Target, a bacterial SIS domain protein: MDIKKMVQGKKLTDAEQQVLIYILDHLDVALAQGVRDIARQNYTSTSTIMRLSHKMGYAGFVDMCYKLRTLTQEHTEQVSEAQNFLDGFNLDSLLAYNAYDQLKACAQHIAGLNGKFIFVYATGFSGLVGEYLAKKLTNMGRLCLFAGGGDSVGMFENSLDSMGLFLCVSKSGETALVRDKIKTARENGVPTVAITGERPNSVSQYADLWFRVEDYCKLDDQNVRPNTFFPQALMLAELIAYEYHRLCISQNESGTEL

Starting nanobody binder, numbered sequentially along its chain: DVQLVESGGGLVQAGGSLRVSCAASGRTNTLIAMGWFRQAPGKEREFVAAIYLAVGETYYADSVKGRFTISRDSAKNTVYLQMNSLKPEDTAVYYCAAIGLSSSLDVPSAESYAYWGQGTQVTVSS

Predicted structure:
């Protein structure tokens, strides 16, 4: 269990982090000890423990202890990890988080862009997914621009008026460059689509359409361990392209009614 | 955020025609489809017609097919419902509704529609 990844973005004080480490080391007895004993053992207050529980997204101390115990058990069980990874290689896992109609809605929006273009942004490994989708849509006649680095703040900002869609990929949903761009696009009235991990995150809060991809190894930001995020994100990209292609065929066969 | 405003309701004789309009404002570039529902006194709200804004595909309830025509003016973010051969049973409040990017696309289902207008009364007298 990598505690640094658990607390990322939670803004914990040193005292709150010390208490979290203590609880993780004593999960089997933390409930029996109670908040007062834990506060005393860590030279802090019960209010520190309550703030920690709320900052971590739990309803209180008891809720936190129970859910941390469950989470720790899942990460230490090798058989459970292997089964969760293999389960991620099917469409049912993807559709557990994403209604298929969201893919159709995305394709409908792309079909309605007229002369406006699609800005696709992603960094690192997520850039492979973004570039794949941008190339597929370009081959089908859409105006797409892919960018993947810290370059071109001016290019992004100067193209906002011509931008019909901002689409981004961020495994964590916490990539600062991605967050800053999706926020700016949203604030300038550009429709936004994000592909991220399944938990609420800084990027997803600015998405008009949020695709959620579960990854069992979500705390591996070095992308070393096996994961399902990038395969599933590529599947989403292909499904968006598939639904857009279907609209292109349908419009050619019956598109004279407008 | 999207706002929908209906207009064009009123009183019409049976067999007559009426056109109602719905103007969308706000973040209208996030809309996928727009349509009409109606509710007569003492009855449940029912689907009337809808149109996909990008491709122009239309859907109609069986009770209005051949009599009602839905259309759009993309330049004005406006959807129209042309109602011909009106019957007293068409009397209802007509609600404009819209499907957004993150909504279900079950077009006849009211649950797919994220945005609703306040409604316009259509009364068909015999």
């Amino acid at each position: 269990m990598d505690i640094k990844k658990m607390v990322q973005g939670k803004k914990l004080t040193d005292a709150e982090q010390q208490v979290l480490i203590y609880i993780l080391d004593h999960l089997d007895v933390a409930l029996a000890q109670g908040v007062r004993d834990i506060a005393r053992q860590n030279y802090t207050s019960t209010s520190t423990i309550m703030r920690l529980s709320h900052k971590m997204g739990y309803a209180g101390f008891v809720d936190m202890c129970y859910k941390l115990r469950t989470l720790t058990q899942e990460h230490t069980e090798q058989v459970s990890e292997a089964q969760n990874f293999l389960d991620g290689f099917n469409l049912d896992s993807l559709l557990a988080y994403n209604a298929y109609d969201q893919l159709k809605a995305c394709a409908q929006h792309i079909a309605g862009l007229n002369g406006k273009f699609i800005f696709v942004y992603a960094t690192g490994f997520s850039g492979l997914v973004g570039e794949y989708l941008a190339k597929k849509l370009t081959n089908m006649g859409r105006l797409c621009l892919f960018a993947g680095g810290g370059d071109s703040v001016g290019m992004f900002e100067n193209s906002l008026d011509s931008m019909g869609l901002f689409l981004c990929v961020s495994k964590s949903g916490e990539t600062a460059l991605v967050r800053d761009k999706i926020k700016t696009a949203r604030e300038n009235g550009v429709p936004t689509v994000a592909i991220t991990g399944e938990r609420p995150n800084s990027v997803s809060q600015y998405a008009d359409l949020w695709f959620r991809v579960e990854d069992y190894c979500k705390l591996d930001d070095q992308n070393v361990r096996p994961n399902t995020f990038f395969p599933q994100a590529l599947m989403l990209a292909e499904l968006i392209a598939y639904e857009y292609h279907r609209l292109c065929i349908s419009q050619n066969e019956s598109g004279t009614e407008l | 955020d999207v706002q929908l405003v209906e207009s064009g309701g009123g009183l019409v004789q049976a067999g007559g025609s009426l056109r109602v309009s719905c103007a969308a404002s706000g973040r209208t570039n996030t809309l996928i489809a727009m349509g009409w529902f109606r509710q007569a006194p003492g009855k449940e709200r029912e689907f009337v017609a809808a149109i996909y804004l990008a491709v122009g595909e239309t859907y109609y309830a069986d009770s209005v097919k051949g009599r009602f025509t839905i259309s759009r003016d993309s330049a004005k973010n406006t959807v129209y419902l042309q109602m011909n051969s009106l019957k007293p049973e068409d009397t209802a409040v007509y609600y404009c509704a819209a499907i957004g990017l993150s909504s279900s696309l079950d077009v006849p289902s009211a649950e797919s529609y994220a945005y609703w207008g306040q409604g316009t009364q259509v009364t068909v007298s015999s």

All structures and effects on binding described here come from calculation rather than experiment.

## Mutant 1

The binder takes two substitutions, leucine 101 to phenylalanine and serine 102 to glycine, both in CDR3. Leu101 rests against the target's His109 and Leu209, while Ser102 grazes target Asp208 and Leu209. The pair is predicted to be damaging, so the starting design remains the parent. Phe101 reaches more of the target, but the binder's Thr30 loses contact with target Pro191. The ring may displace its neighbors, though the glycine could also be responsible.

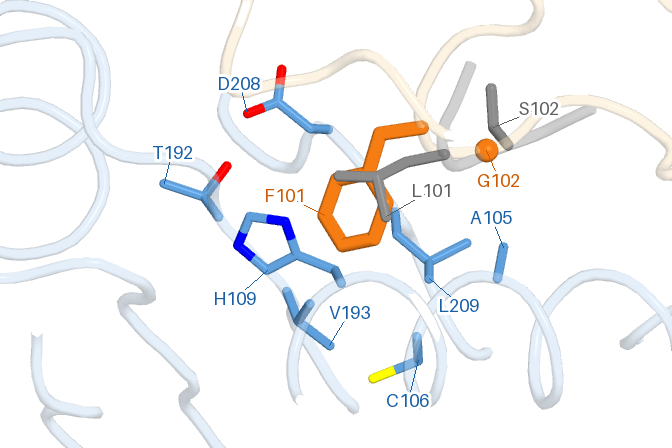
Leucine 101 to phenylalanine and serine 102 to glycine near target His109, Asp208 and Leu209, with old side chains gray, new ones orange and target residues blue. These views use one predicted model apiece and draw its polar contacts as dashes; the text counts only contacts that most of the models share.

## Mutant 2

Alanine 54 to serine in CDR2 accompanies leucine 105 to asparagine in CDR3. Ala54 touches target Ala111; Leu105 lies against target Asp101, Lys104 and Ala105. The calculation disfavors this mutant. Ser54 adds a hydrogen bond to target Gln108, and Asn105 keeps a backbone hydrogen bond to Asp101 but gives up Lys104 and Ala105. Lost nonpolar packing plausibly outweighs the new bond.

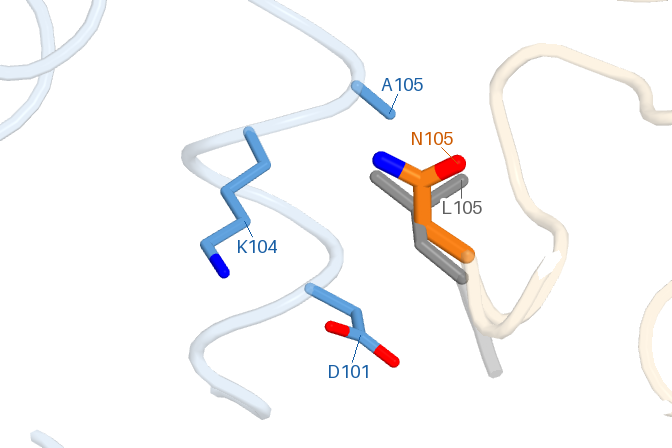
Leucine 105 to asparagine beside target Asp101, Lys104 and Ala105.

## Mutant 3

Serine 103 to arginine and aspartate 106 to lysine replace CDR3 residues that only brush target Asp101. The combination is predicted to be advantageous and becomes the parent. Arg103 leans on target Gln102, and Lys106 forms a salt bridge with Asp101. Exchanging a negative charge for a positive one beside an acidic residue is a likely benefit, although this mutant cannot separate the two substitutions.

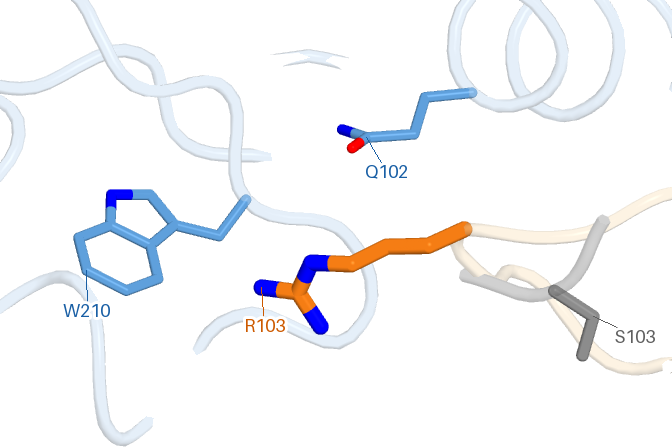
Serine 103 to arginine with target Gln102 and Trp210.

## Mutant 4

Valine 55 to lysine in CDR2 is paired with leucine 101 to arginine. In the parent, Val55 contacts target Leu247 and Gln251, and Leu101 contacts target Ala105, Asp208 and Leu209. The calculation strongly disfavors the pair. No reliable binding arrangement emerges, so new contacts cannot be read. Either long, charged side chain may be a poor substitute for compact nonpolar packing.

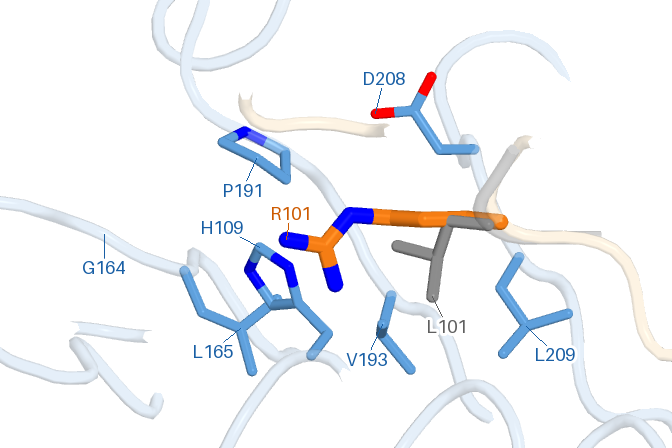
Leucine 101 to arginine, overlaid on the parent's pose, near target His109, Asp208 and Leu209.

## Mutant 5

Arginine 103 to glycine removes the side chain lying against target Gln102. This is predicted to be tolerated, with no clear change, and the parent keeps its arginine. Gly103 only skims target Asp101, while the binder's Ser104 gains a hydrogen bond to that aspartate. The arginine seems dispensable, which points indirectly to Lys106 as the source of the earlier gain.

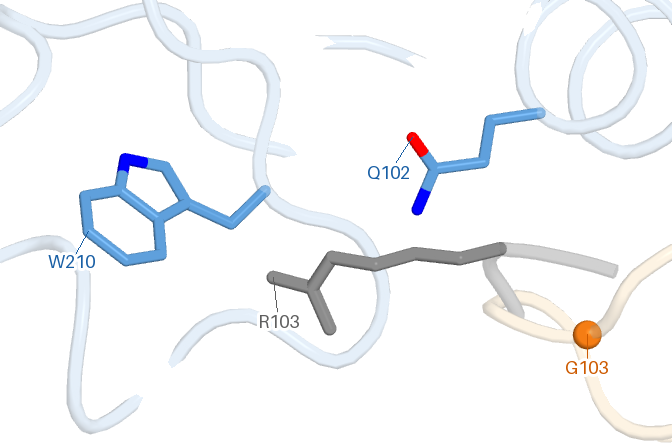
Arginine 103 to glycine with target Gln102 and Trp210.

## Mutant 6

Tyrosine 52 to alanine in CDR2 comes with serine 102 to threonine. Tyr52 presses against target Gln108, whereas Ser102 lightly touches target Asp101, Gln102, Ala105 and Leu209. The result is predicted to be severely damaging. Ala52 scarcely reaches Gln108, and Thr102 only grazes Leu209. Losing the broad aromatic surface is a plausible cause, but threonine's branch may also strain CDR3.

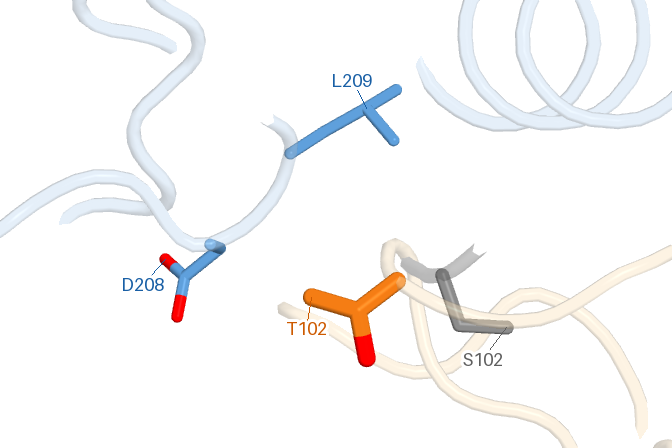
Serine 102 to threonine beside target Asp208 and Leu209.

## Mutant 7

Serine 102 to glycine now appears alone, removing a side chain with only glancing contacts. The calculation disfavors it. Gly102 stays loosely near target Gln102, Asp208 and Leu209, while the binder's Arg103 leaves Gln102 and its Leu105 loses the backbone hydrogen bond to target Asp101. In this parent, glycine may loosen the loop without earning a compensating interaction.

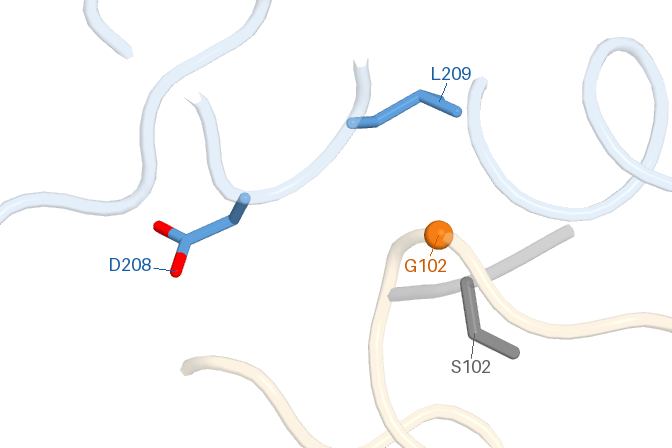
Serine 102 to glycine beside target Asp208 and Leu209.

## Mutant 8

Leucine 101 to glycine takes away the side chain seated against target Ala105, Asp208 and Leu209. This single substitution is predicted to be highly damaging. The binder can no longer be placed on the target with confidence. Leu101 probably serves as a hydrophobic anchor, and glycine's flexibility may compound its loss.

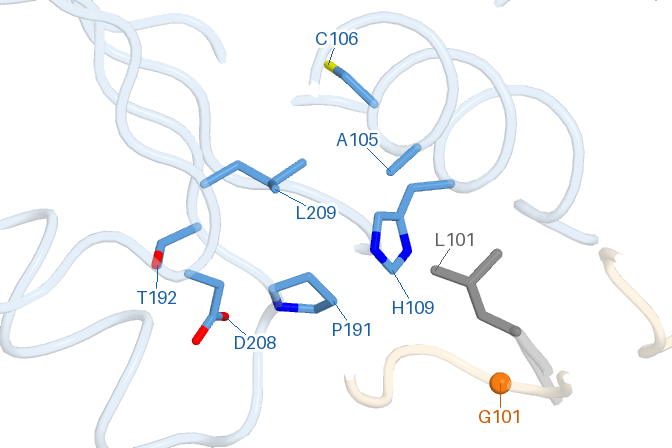
Leucine 101 to glycine among target Ala105, His109, Asp208 and Leu209.

## Mutant 9

Isoleucine 32 to phenylalanine in CDR1 joins arginine 103 to glycine. Ile32 sits against target Gln108 and His109, and Arg103 against target Gln102. This mutant is strongly disfavored by the calculation, which finds no dependable bound structure. Because the glycine alone is tolerated in the same parent, suspicion falls on Phe32, whose rigid ring may not fit where isoleucine does.

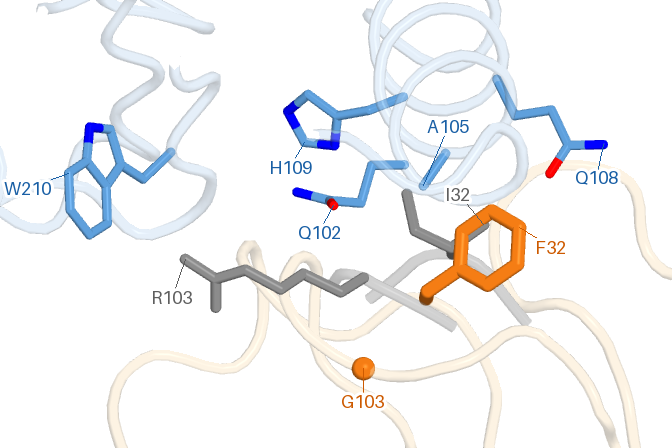
Isoleucine 32 to phenylalanine and arginine 103 to glycine with target Gln102, Gln108 and His109.

## Mutant 10

Threonine 30 to isoleucine alters a CDR1 residue resting on target Pro191. The calculation favors the substitution, and it joins Arg103 and Lys106 in the new parent. Ile30 touches the same proline, so no new partner explains the gain. Isoleucine keeps threonine's branched shape but replaces the hydroxyl with hydrocarbon, which probably suits proline's nonpolar ring better.

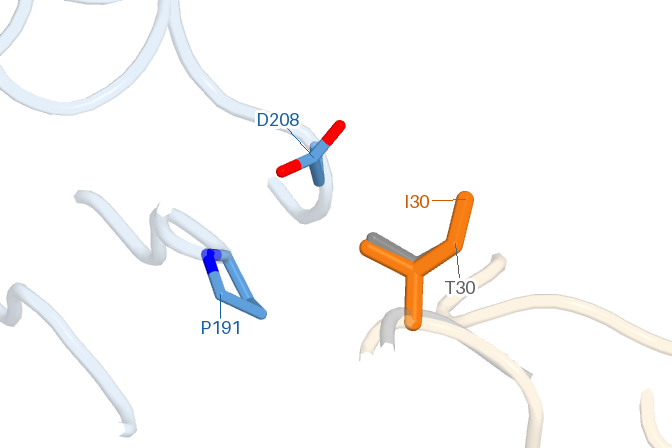
Threonine 30 to isoleucine beside target Pro191 and Asp208.

## Mutant 11

Proline 108 to glycine changes a CDR3 residue with no lasting target contact. The effect is predicted to be neutral, and the parent stands. Gly108 also stays clear of the target, suggesting that the interface does not depend on proline's rigidity here.

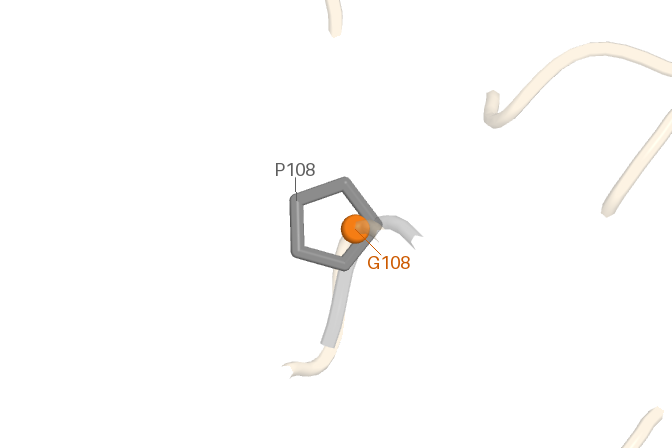
Proline 108 to glycine, with no target residue near enough to show.

## Mutant 12

Serine 102 to glycine is combined with arginine 103 to glycine. Ser102 makes only light contacts; Arg103 touches target Gln102 but lies near the like charge of target Arg212. The pair is predicted to be tolerated, without a gain, and is not kept. Gly102 now forms a backbone-to-backbone hydrogen bond with target Asp208. That bond, absent in mutant 7, may offset the cost of glycine, as may relief of charge repulsion.

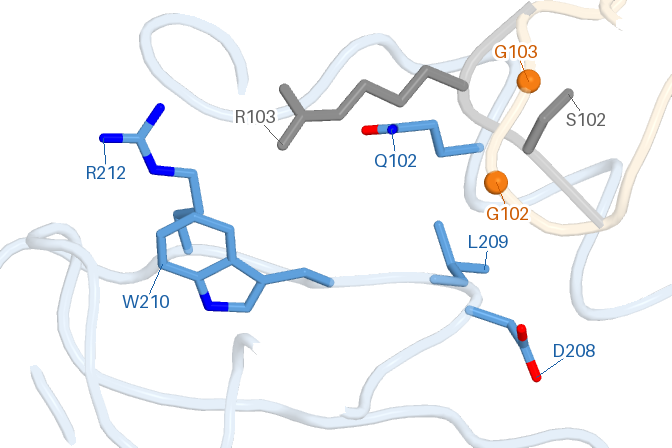
Serine 102 to glycine and arginine 103 to glycine near target Gln102, Asp208 and Arg212.

## Mutant 13

Tyrosine 52 to phenylalanine removes the hydroxyl from the ring that meets target Gln108. The calculation neither favors nor disfavors it, so tyrosine stays. Phe52 makes the same contact, implying that the ring matters more than its hydroxyl.

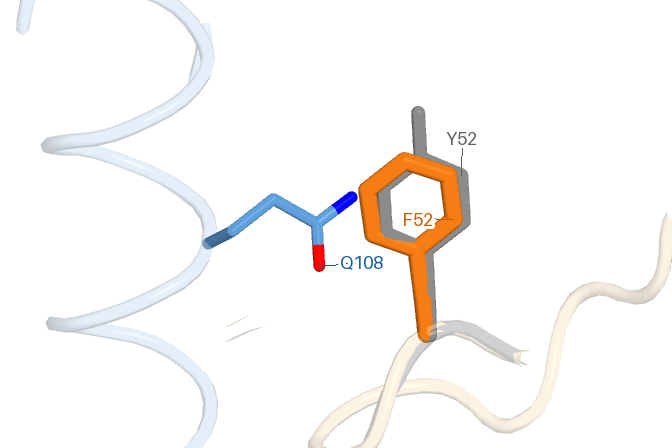
Tyrosine 52 to phenylalanine against target Gln108.

## Mutant 14

Glycine 100 to threonine accompanies serine 102 to glycine in CDR3. Gly100 has no persistent target contact, and Ser102 only faint ones. The substitutions are predicted to be tolerated, leaving the parent unchanged. Thr100 finds no steady partner, while Gly102 again bonds to the backbone of target Asp208. The contacts lost in mutant 7 are lost here too, which supports the idea that this bond compensates.

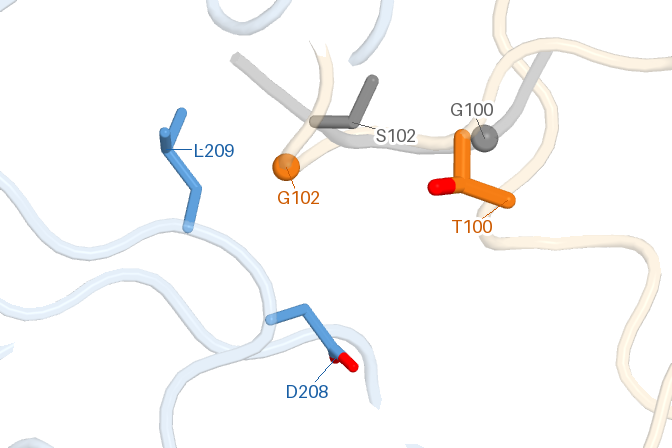
Glycine 100 to threonine and serine 102 to glycine with target Asp208 and Leu209.

## Mutant 15

Valine 55 to proline changes the CDR2 residue lying against target Gln251. It is predicted to be very damaging. Pro55 still touches Gln251, and target Ala105 merely trades the binder's Leu101 for its Ile32, so the contacts do not explain so large an effect. Proline restricts the backbone and lacks an amide hydrogen, either of which might disturb the loop.

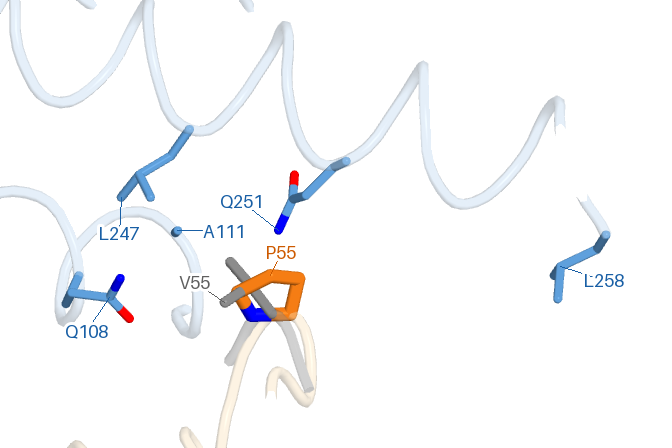
Valine 55 to proline near target Ala111, Leu247 and Gln251.

## Mutant 16

Arginine 103 to glycine and proline 108 to glycine now come together. Of the two old residues, only Arg103 rests on the target, at Gln102. The calculation is indifferent to the pair, which is not carried forward. Gly103 grazes target Ala105, and the binder's Ser104 gains a hydrogen bond to target Asp101. As the single substitutions suggest, neither side chain seems essential.

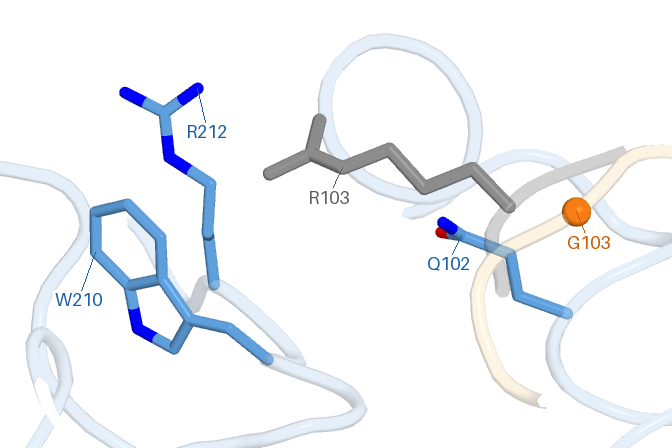
Arginine 103 to glycine with target Gln102, Trp210 and Arg212.

## Mutant 17

Leucine 101 to glycine is paired with arginine 103 to asparagine. In this parent, Leu101 nestles against target Ala105, His109 and Leu209, and Arg103 meets target Gln102. The calculation heavily disfavors the mutant and yields no trustworthy complex. Losing the leucine is probably sufficient, since it has the same effect alone in mutant 8.

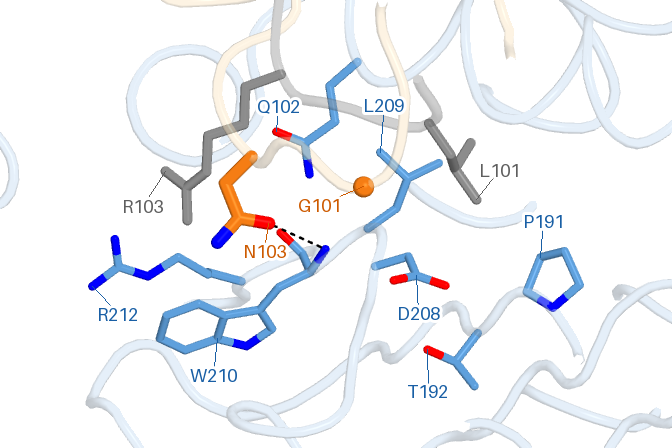
Leucine 101 to glycine and arginine 103 to asparagine near target Gln102, Asp208 and Leu209.

## What this target wants

The best design by prediction is mutant 10, which carries threonine 30 to isoleucine, serine 103 to arginine and aspartate 106 to lysine. Its interface is modelled with confidence.

Final sequence: DVQLVESGGGLVQAGGSLRVSCAASGRTNILIAMGWFRQAPGKEREFVAAIYLAVGETYYADSVKGRFTISRDSAKNTVYLQMNSLKPEDTAVYYCAAIGLSRSLKVPSAESYAYWGQGTQVTVSS

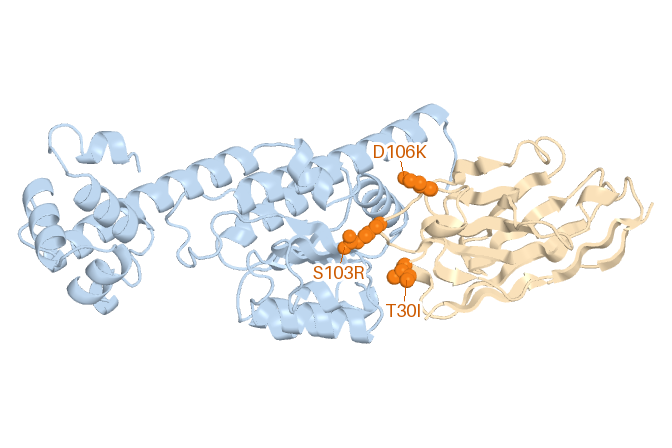
The final complex, with the target pale blue, the binder pale orange and side chains that differ from the start as orange spheres.

The predictions favor a binder built around nonpolar packing, most clearly Leu101 against target Ala105, His109 and Leu209. They prefer isoleucine to threonine at position 30, on target Pro191, and support keeping the binder's Ile32, Val55 and Leu105, plus an aromatic ring at 52 against target Gln108. The evidence for positions 32 and 105, and for needing that ring, comes from paired substitutions.

Positive charge appears useful opposite the target's acidic residues: Lys106 pairs with target Asp101, and Arg27 with target Asp208. The binder's Asn29 adds hydrogen bonds to target His109 and Gly189, although neither it nor Arg27 is tested by substitution.

Binder positions 103 and 108 accept glycine, whereas 102 does so only in mutants where its backbone bonds to target Asp208. The predictions argue against glycine at 101 and proline at 55 and, less directly, against bulky rings at 32 or 101, long charged side chains at 55 or 101, and a small polar residue at 105.